# A Nanobody on the Helical Face of a Bacterial YCII-Related Protein

The surface that this nanobody covers on its target, a bacterial YCII-related domain-containing protein, is mostly helical. One stretch presents an isoleucine, a tyrosine and an alanine among arginines. Another offers several alanines beside glutamates, followed by a proline, a leucine and a lysine.

Target sequence: MHFTLTYTYASDYLEKREAVRPIHLRYAWAAADRGELVLGGAVGDPPAEGLLVFDVPDAAAVEAFAEADPYVLKGVVQSWRVEPWTTVVGPTAATPVRPDAE

Starting nanobody sequence: EVQLLESGGGEVQPGGSLRLSCAASGFIEGYDVMSWYRQAPGKQREWVSTIFDRGRPFYAESVKGRFTISRDNAKNTLYLQMSSLRAEDTAVYYCAKTIFYLDESGEWRFGEYWGQGTLVTVKP

Predicted starting complex, target first:
């Protein structure tokens, strides 16, 4: 199943992330290498949010990820939210919906 | 270097119970999070449970209410109490430790460590 993890960055996140970003990236890549994290990145220009997409059986795995994330522990992320994402279009959609081929 | 060693696996009847242990050795001072994962034959490794240092535990929905994760920080040991075991719980169970620490040069480091696994077989 797909889930979104949305990070809201703290107003001073650029300063806070300087020391923490490399370890956050290693942590996130470890989840990607396990097949759990599909895609992650910063949203906006300038960024105010992070968006991470997971393919896992349930939201608790994503909640555990967020709670252990160095970005959350060190206050780069002010708050986070996990939501199920019903994907219906795209080669990686979990529940693809195609109109009948005619 | 951190080393993890699981024990407590074995064969059990459906409805039975087992307690897994994971002894950690090799010390790194830091904040850590410990987890159990499992891998059934022919399946991808799946997350089972996570516990923080003094924090609340998290469980996969498939094991919630049947498994209890706990840790003894004085013994540097992680436990998984499994009850009401079912055939789908048959897997190799792995202990994992994620640690966030400050190295000797003052830079933050991330480490992820895995045990070799212990086999749990729930008989038909």
């Amino acid at each position: 199943m797909h889930f979104t993890l949305t990070y809201t960055y703290a107003s001073d996140y650029l300063e806070k992330r300087e020391a923490v970003r490399p370890i956050h990236l290693r942590y996130a890549w470890a989840a990607a290498d396990r097949g759990e994290l599909v895609l992650g990145g910063a949203v906006g220009d300038p960024p105010a949010e992070g968006l991470l997409v997971f393919d896992v059986p349930d939201a608790a795995a994503v909640e555990a990820f967020a709670e252990a994330d160095p970005y959350v522990l060190k206050g780069v992320v002010q708050s986070w939210r996990v939501e199920p994402w019903t994907t219906v279009v795209g080669p990686t959609a979990a529940t693809p919906v195609r109109p009948d081929a005619e | 270097e951190v080393q993890l060693l699981e024990s407590g696996g074995g064969e059990v009847q459906p409805g039975g119970s087992l307690r897994l242990s994971c002894a950690a050795s090799g010390f790194i001072e830091g904040y850590d999070v410990m987890s159990w994962y499992r891998q059934a034959p022919g399946k991808q490794r799946e997350w089972v449970s996570t516990i923080f240092d003094r924090g609340r535990p998290f469980y996969a929905e498939s094991v919630k209410g049947r498994f209890t994760i706990s840790r003894d920080n004085a013994k540097n040991t992680l436990y998984l109490q499994m009850s009401s075991l079912r055939a789908e719980d048959t897997a190799v169970y792995y202990c994992a430790k994620t640690i966030f620490y400050l190295d000797e040069s003052g830079e933050w480091r991330f480490g992820e460590y895995w045990g070799q696994g212990t086999l749990v077989t729930v008989k038909p």

Residues are numbered sequentially along each chain, not by an antibody convention. All structures here are computed rather than measured, as is every verdict on whether an edit strengthens, weakens or preserves binding. Each round compares a variant with the baseline, the best design up to that point. The edits fall in the nanobody's three binding loops, CDR1, CDR2 and CDR3.

## Round 1: V33W

Binder Val33, in CDR1, rests against target Ala68, and the edit replaces it with tryptophan. Versus the baseline, V33W is predicted to bind worse, so valine stays. The variant cannot be placed reliably on the target, which leaves its contacts unknown. The large indole may fit poorly where a compact side chain sat.

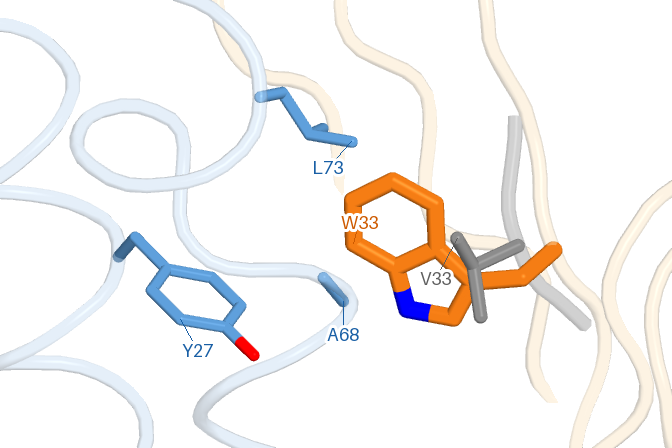
V33W is shown with the old side chain in gray, the new one in orange, and target Tyr27, Ala68 and Leu73 in blue. Only one of the repeated predictions is pictured each time, with dashes for its possible hydrogen bonds; the discussion ignores those that don't recur across predictions.

## Round 2: E112R

Binder Glu112, in CDR3, forms a salt bridge with target Arg34, and this edit reverses the binder's charge there. The computed effect of E112R on binding is a large reduction, and glutamate is retained. No dependable model of the complex emerges. The likely cause is that an attractive pair gives way to two positive side chains that repel each other.

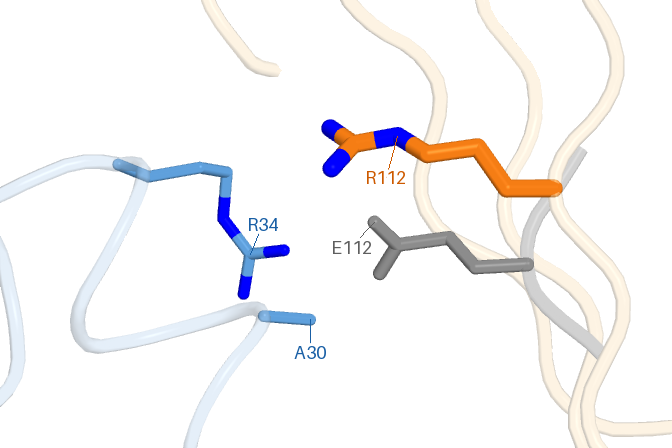
E112R is shown with target Ala30 and Arg34.

## Round 3: F110I

Isoleucine replaces binder Phe110, a CDR3 residue that lies across target Ile23, Arg26, Tyr27 and Ala30. Predicted binding after F110I is weaker, and the edit is dropped.

Isoleucine keeps all those partners except Ala30. Binder Thr98 loses its packing against target Tyr27, while binder Tyr37 trades packing against target Arg34 for a hydrogen bond to target Glu36. The contacts alone do not settle the cause, but a side chain that branches next to the backbone may sit awkwardly here.

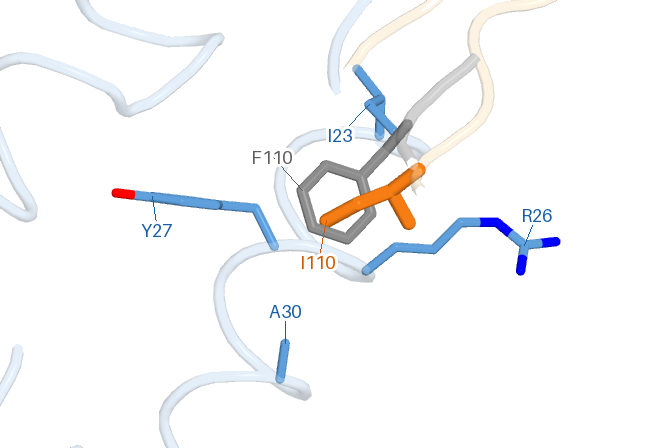
F110I is shown with target Ile23, Arg26, Tyr27 and Ala30.

## Round 4: Y31R

Binder Tyr31, in CDR1, leans on target Leu73 and here becomes arginine. The binder with Y31R is expected to bind far less avidly than the baseline, so tyrosine remains. Its position on the target is uncertain. One plausible reading is that a long, positively charged side chain is unwelcome beside the nonpolar leucine.

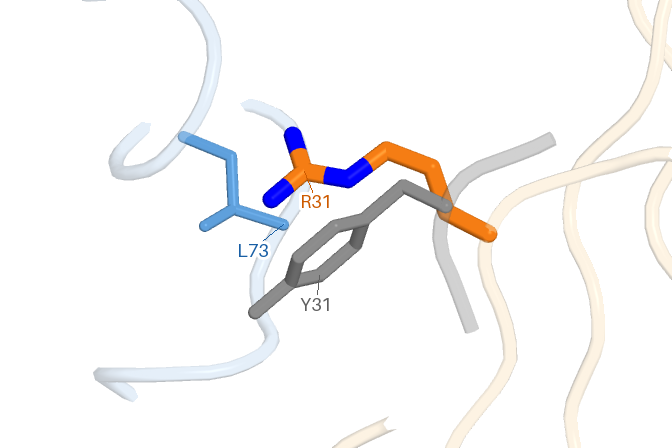
Y31R is shown with target Leu73.

## Round 5: F110M

Binder Phe110, still in contact with target Ile23, Arg26, Tyr27 and Ala30, now becomes methionine. Versus the baseline, F110M is predicted to bind better, and it is carried forward.

Methionine lies against target Arg26 and Tyr27. As in round 3, binder Tyr37 gains a hydrogen bond to target Glu36 and binder Thr98 loosens from target Tyr27, so neither shift explains the opposite outcomes. This time, however, Tyr37 keeps its packing against target Arg34. A flexible, unbranched chain may adapt to this helix better than either a rigid ring or a branched chain.

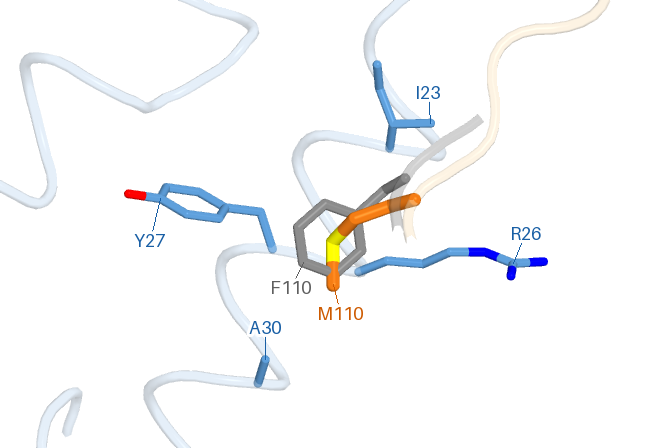
F110M is shown with target Ile23, Arg26, Tyr27 and Ala30.

## Round 6: R56K

Binder Arg56, in CDR2, makes a salt bridge with target Glu67, and lysine preserves its positive charge. The modelled effect of R56K on binding is about neutral, and the baseline stands.

Lysine finds no lasting partner on the target. Elsewhere, a close approach of two negative residues, binder Glu61 and target Asp58, disappears. Either the bridge contributes little, as is common for exposed ion pairs, or the two changes offset each other.

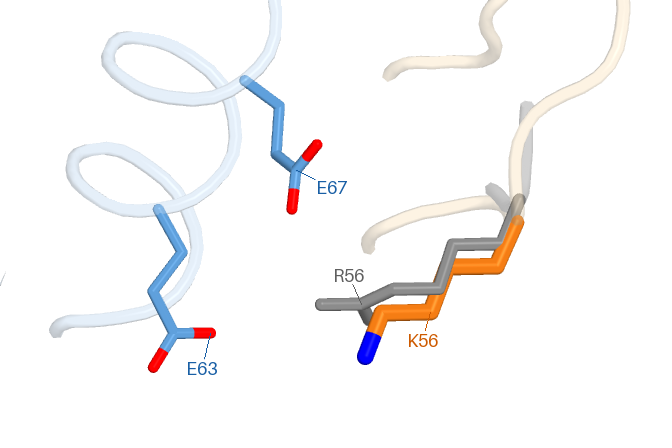
R56K is shown with target Glu63 and Glu67.

## Round 7: V33W

Tryptophan again replaces binder Val33, which only grazes target Ala68 in the baseline carrying F110M. Computed binding after V33W is weaker, and valine is kept.

The indole presses against target Tyr27 and Ala68, and binder Phe100 gains contact with target Leu73. Meanwhile, binder Thr50 loses its packing against target Ala64, and binder Glu61 parts from target Asp58. The added bulk may shift how the nanobody sits, buying local contact at the expense of overall fit.

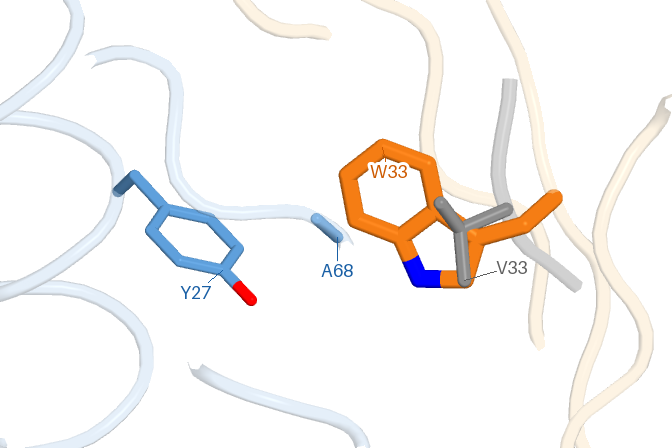
V33W is shown with target Tyr27 and Ala68.

## Round 8: W108D

Binder Trp108, in CDR3, lies against target Ile23 and Lys74. The edit puts a small, negative aspartate in its place. The binder with W108D is expected to bind about as avidly as the baseline, and the edit is not adopted. Aspartate only brushes target Ala19 and Ile23, which suggests that the tryptophan's contacts supply little net benefit despite its size.

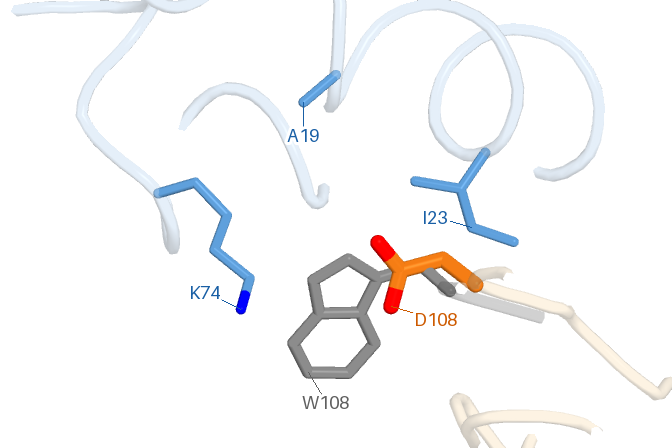
W108D is shown with target Ala19, Ile23 and Lys74.

## Round 9: T98I

Binder Thr98, in CDR3, makes only glancing contact with target Tyr27 and here becomes isoleucine. Predicted binding after T98I is stronger, and the edit joins F110M in the baseline.

Isoleucine settles against the target tyrosine. It shares threonine's branched shape but lacks the hydroxyl and reaches farther. The likely benefit is a snugger nonpolar contact with the aromatic side chain, with no polar group to strip of water.

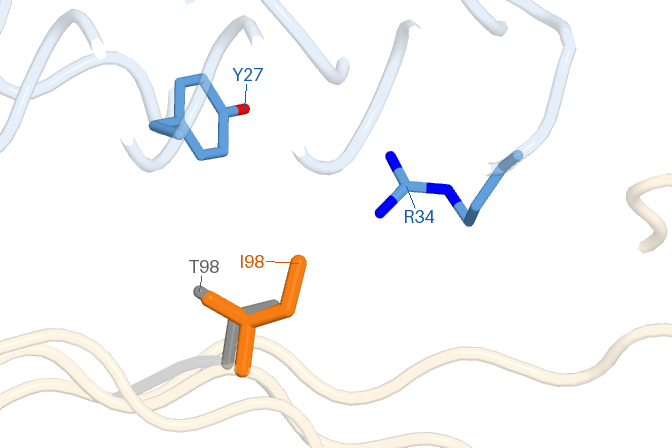
T98I is shown with target Tyr27 and Arg34.

## Round 10: I98E and M110F

Binder Ile98, which contacts target Tyr27, becomes glutamate, while binder Met110, which contacts target Arg26 and Tyr27, returns to phenylalanine. The predicted effect of the pair on binding is a large reduction, and neither edit is kept.

No trustworthy bound arrangement is obtained. Round 5 suggests that restoring phenylalanine has a cost, and burying a carboxylate beside the target tyrosine could add another. This round cannot apportion the loss between them.

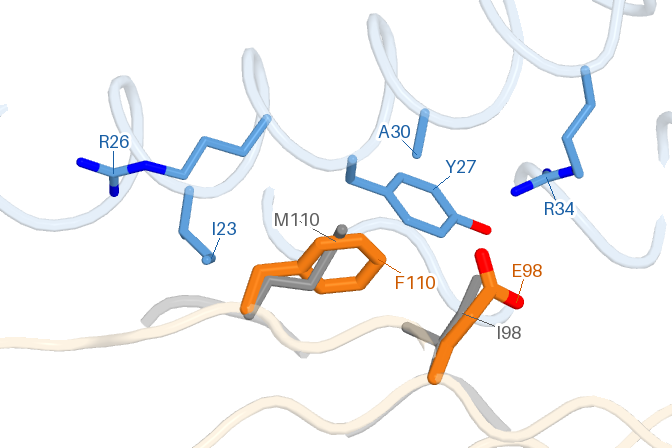
I98E and M110F are laid onto the baseline's pose, with target Ile23, Arg26, Tyr27, Ala30 and Arg34.

## Round 11: R109Q

Binder Arg109, in CDR3, holds its positive charge close to that of target Arg26. The edit substitutes uncharged glutamine. Modelled binding after R109Q is about the same, so arginine stays. Glutamine forms a hydrogen bond to target Arg26, an exchange that looks favorable. Water may screen the original repulsion and compete with the new bond, leaving little difference.

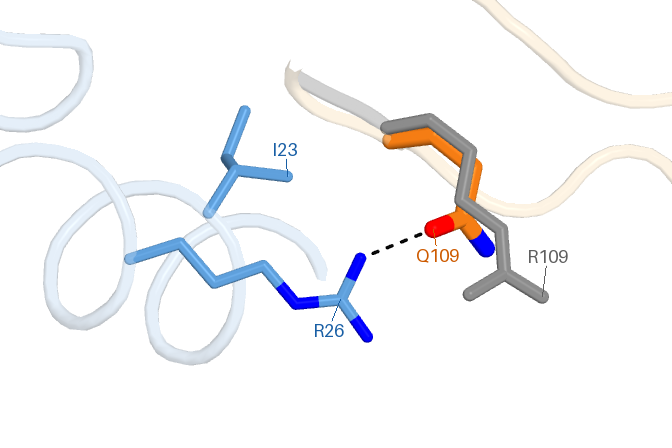
R109Q is shown with target Ile23 and Arg26.

## Round 12: F100K

Lysine replaces binder Phe100, a CDR3 residue nestled among target Ile23, Tyr27 and Pro70. The binder with F100K is expected to bind far less avidly than the baseline, and phenylalanine is retained.

The modelled complex is too uncertain to yield contacts. The ring spans nonpolar groups from both stretches of the target surface, and lysine probably sacrifices that packing while bringing a charge into a hydrophobic patch.

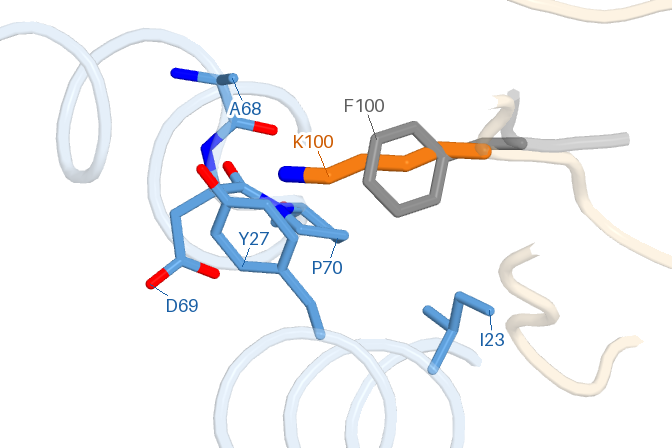
F100K is laid onto the baseline's pose, with target Ile23, Tyr27, Ala68, Asp69 and Pro70.

## Round 13: W108Y

Binder Trp108, which rests on target Ile23 in the present baseline, becomes tyrosine. Versus the baseline, W108Y is predicted to bind about equally well, and it is not taken up. The smaller ring contacts target Ile23 and Lys74. Together with the aspartate of round 8, it points to a position that accepts quite different side chains.

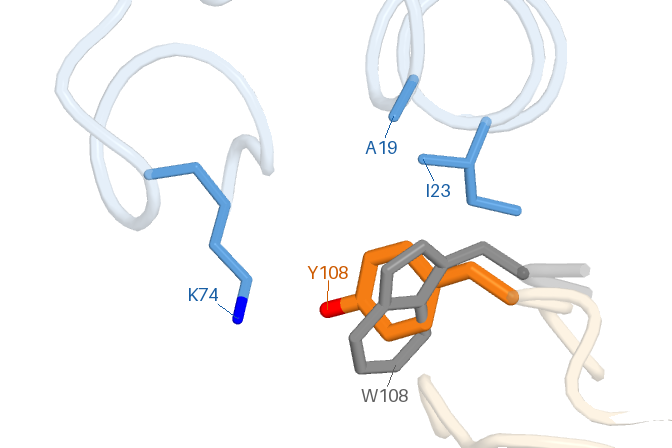
W108Y is shown with target Ala19, Ile23 and Lys74.

## Round 14: R109E

Binder Arg109, still near the like charge of target Arg26, now becomes glutamate. The computed effect of R109E on binding is roughly neutral, and the baseline is unchanged. Glutamate does form a salt bridge with target Arg26. Since positive, neutral and negative side chains all fare alike, charge at this position appears to matter little.

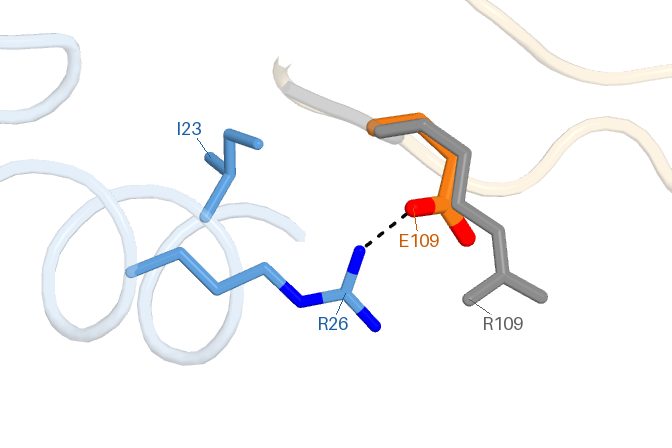
R109E is shown with target Ile23 and Arg26.

## Round 15: W108L and R109Y

Binder Trp108, against target Ile23, becomes leucine, and binder Arg109, near target Arg26, becomes tyrosine. Predicted binding after the two edits is weaker, and both are set aside.

Leucine maintains the contact with target Ile23, which the new tyrosine only skims. These contacts do not explain the decline. Both positions tolerate other single edits, but neither of these substitutions is tested alone, so either one or their combination could be responsible.

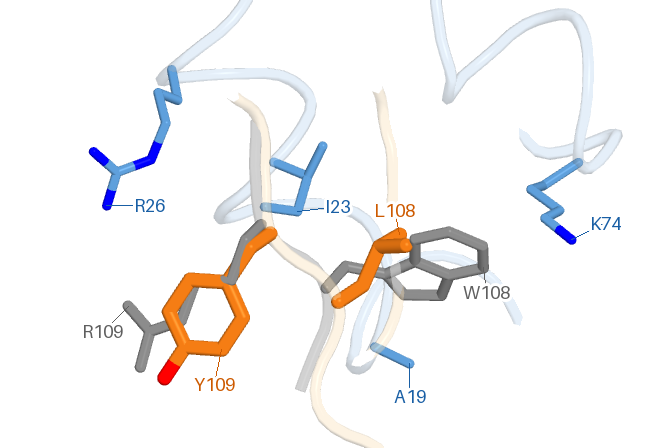
W108L and R109Y are shown with target Ala19, Ile23, Arg26 and Lys74.

## Round 16: F52L and R56K

In CDR2, binder Phe52 covers target Ala64, Glu67 and Ala68, and binder Arg56 forms a salt bridge with the same glutamate. They become leucine and lysine, respectively. The binder with both edits is expected to bind more avidly than the baseline, and both are carried forward.

Leucine touches the ring's former partners only lightly. Lysine lies against target Glu67 and makes the salt bridge, while binder Trp108 gains contact with target Ala19 and Val20. A smaller residue at binder position 52 may let its neighbors settle differently. R56K alone is about neutral on an earlier baseline, but F52L is not isolated, so the credit belongs to the pair.

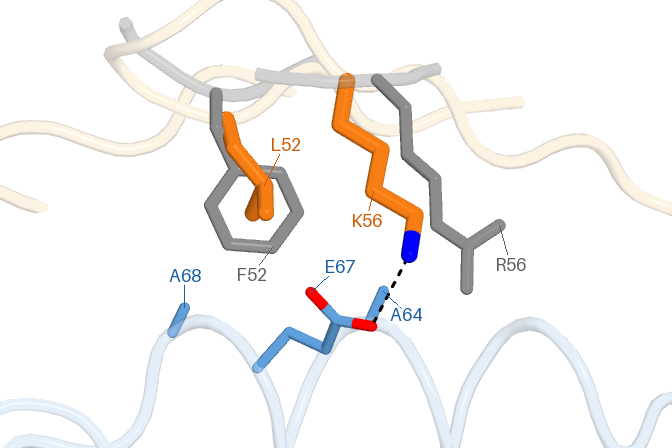
F52L and R56K are shown with target Ala64, Glu67 and Ala68.

## Round 17: R109K

Binder Arg109, now making only faint contact with target Ile23, becomes lysine. Versus the baseline, R109K is predicted to bind about equally well, and arginine remains. Lysine touches the same isoleucine just as lightly, as might be expected of a conservative edit at a weakly engaged position.

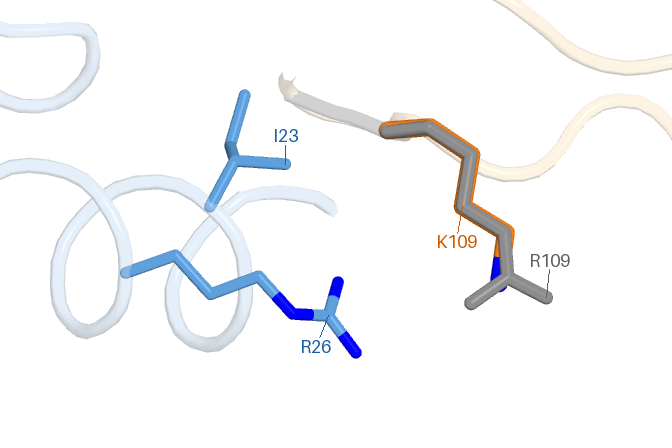
R109K is shown with target Ile23 and Arg26.

## Round 18: Y31S

Serine replaces binder Tyr31, which lies against target Leu73 and hydrogen-bonds to the backbone of target Ala68. The modelled effect of Y31S on binding is about neutral, and the baseline keeps tyrosine.

Serine has no persistent contact with the target, but binder Arg54 gains a salt bridge to target Glu67 that may compensate. The ring thus seems dispensable, which suggests that the large predicted loss in round 4 owes more to adding arginine than to removing tyrosine.

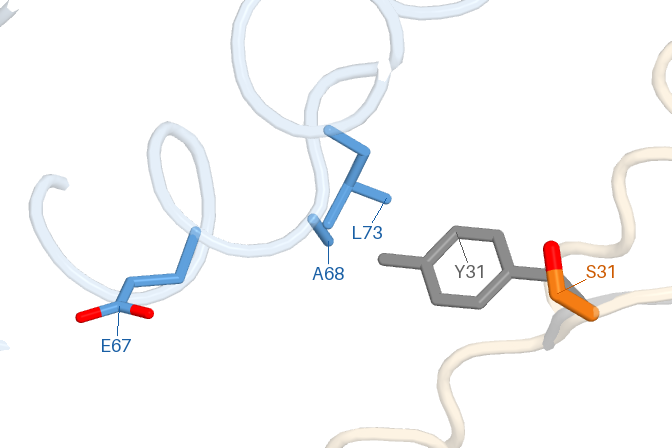
Y31S is shown with target Glu67, Ala68 and Leu73.

## The final design and what the target wants

The best design overall is that of round 16, carrying F52L, R56K, T98I and F110M. It is predicted to bind far better than the starting nanobody, and its interface is modelled with confidence.

Final nanobody sequence: EVQLLESGGGEVQPGGSLRLSCAASGFIEGYDVMSWYRQAPGKQREWVSTILDRGKPFYAESVKGRFTISRDNAKNTLYLQMSSLRAEDTAVYYCAKIIFYLDESGEWRMGEYWGQGTLVTVKP

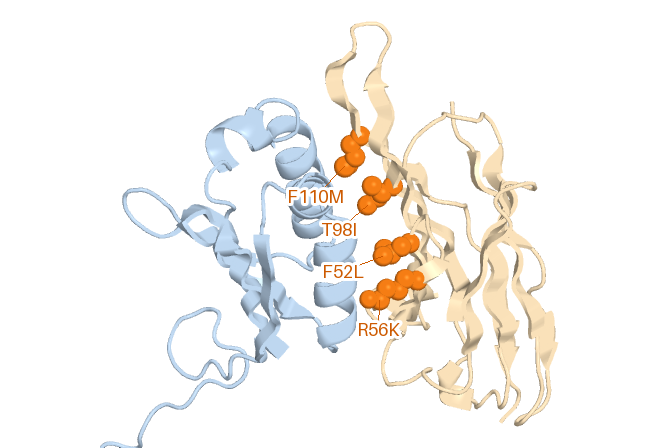
The whole final complex is shown with the target in pale blue, the binder in pale orange, and side chains that differ from the start as orange spheres.

The predictions favor a nonpolar CDR3 cluster around target Ile23 and Tyr27. On the binder, that means isoleucine over threonine at 98, phenylalanine over lysine at 100, and flexible methionine over phenylalanine or isoleucine at 110. They also favor keeping binder Glu112 opposite target Arg34.

Along the target's alanine-rich helix, they favor moderate bulk on the binder: compact Val33, and Leu52 together with Lys56, which pairs with target Glu67. Binder Tyr37, Trp47, Thr50, Phe58, Glu61 and Trp114 also contact the target in the model, but no edit tests them.

Binder positions 31, 108 and 109 allow more freedom, and even a new hydrogen bond or salt bridge from 109 brings no clear predicted gain. The computed outcomes argue against arginine at binder positions 31 and 112, lysine at 100 and tryptophan at 33, and against pairing I98E with M110F or W108L with R109Y. On this surface, the predictions favor side chains of suitable shape and polarity over those that simply touch more of the target.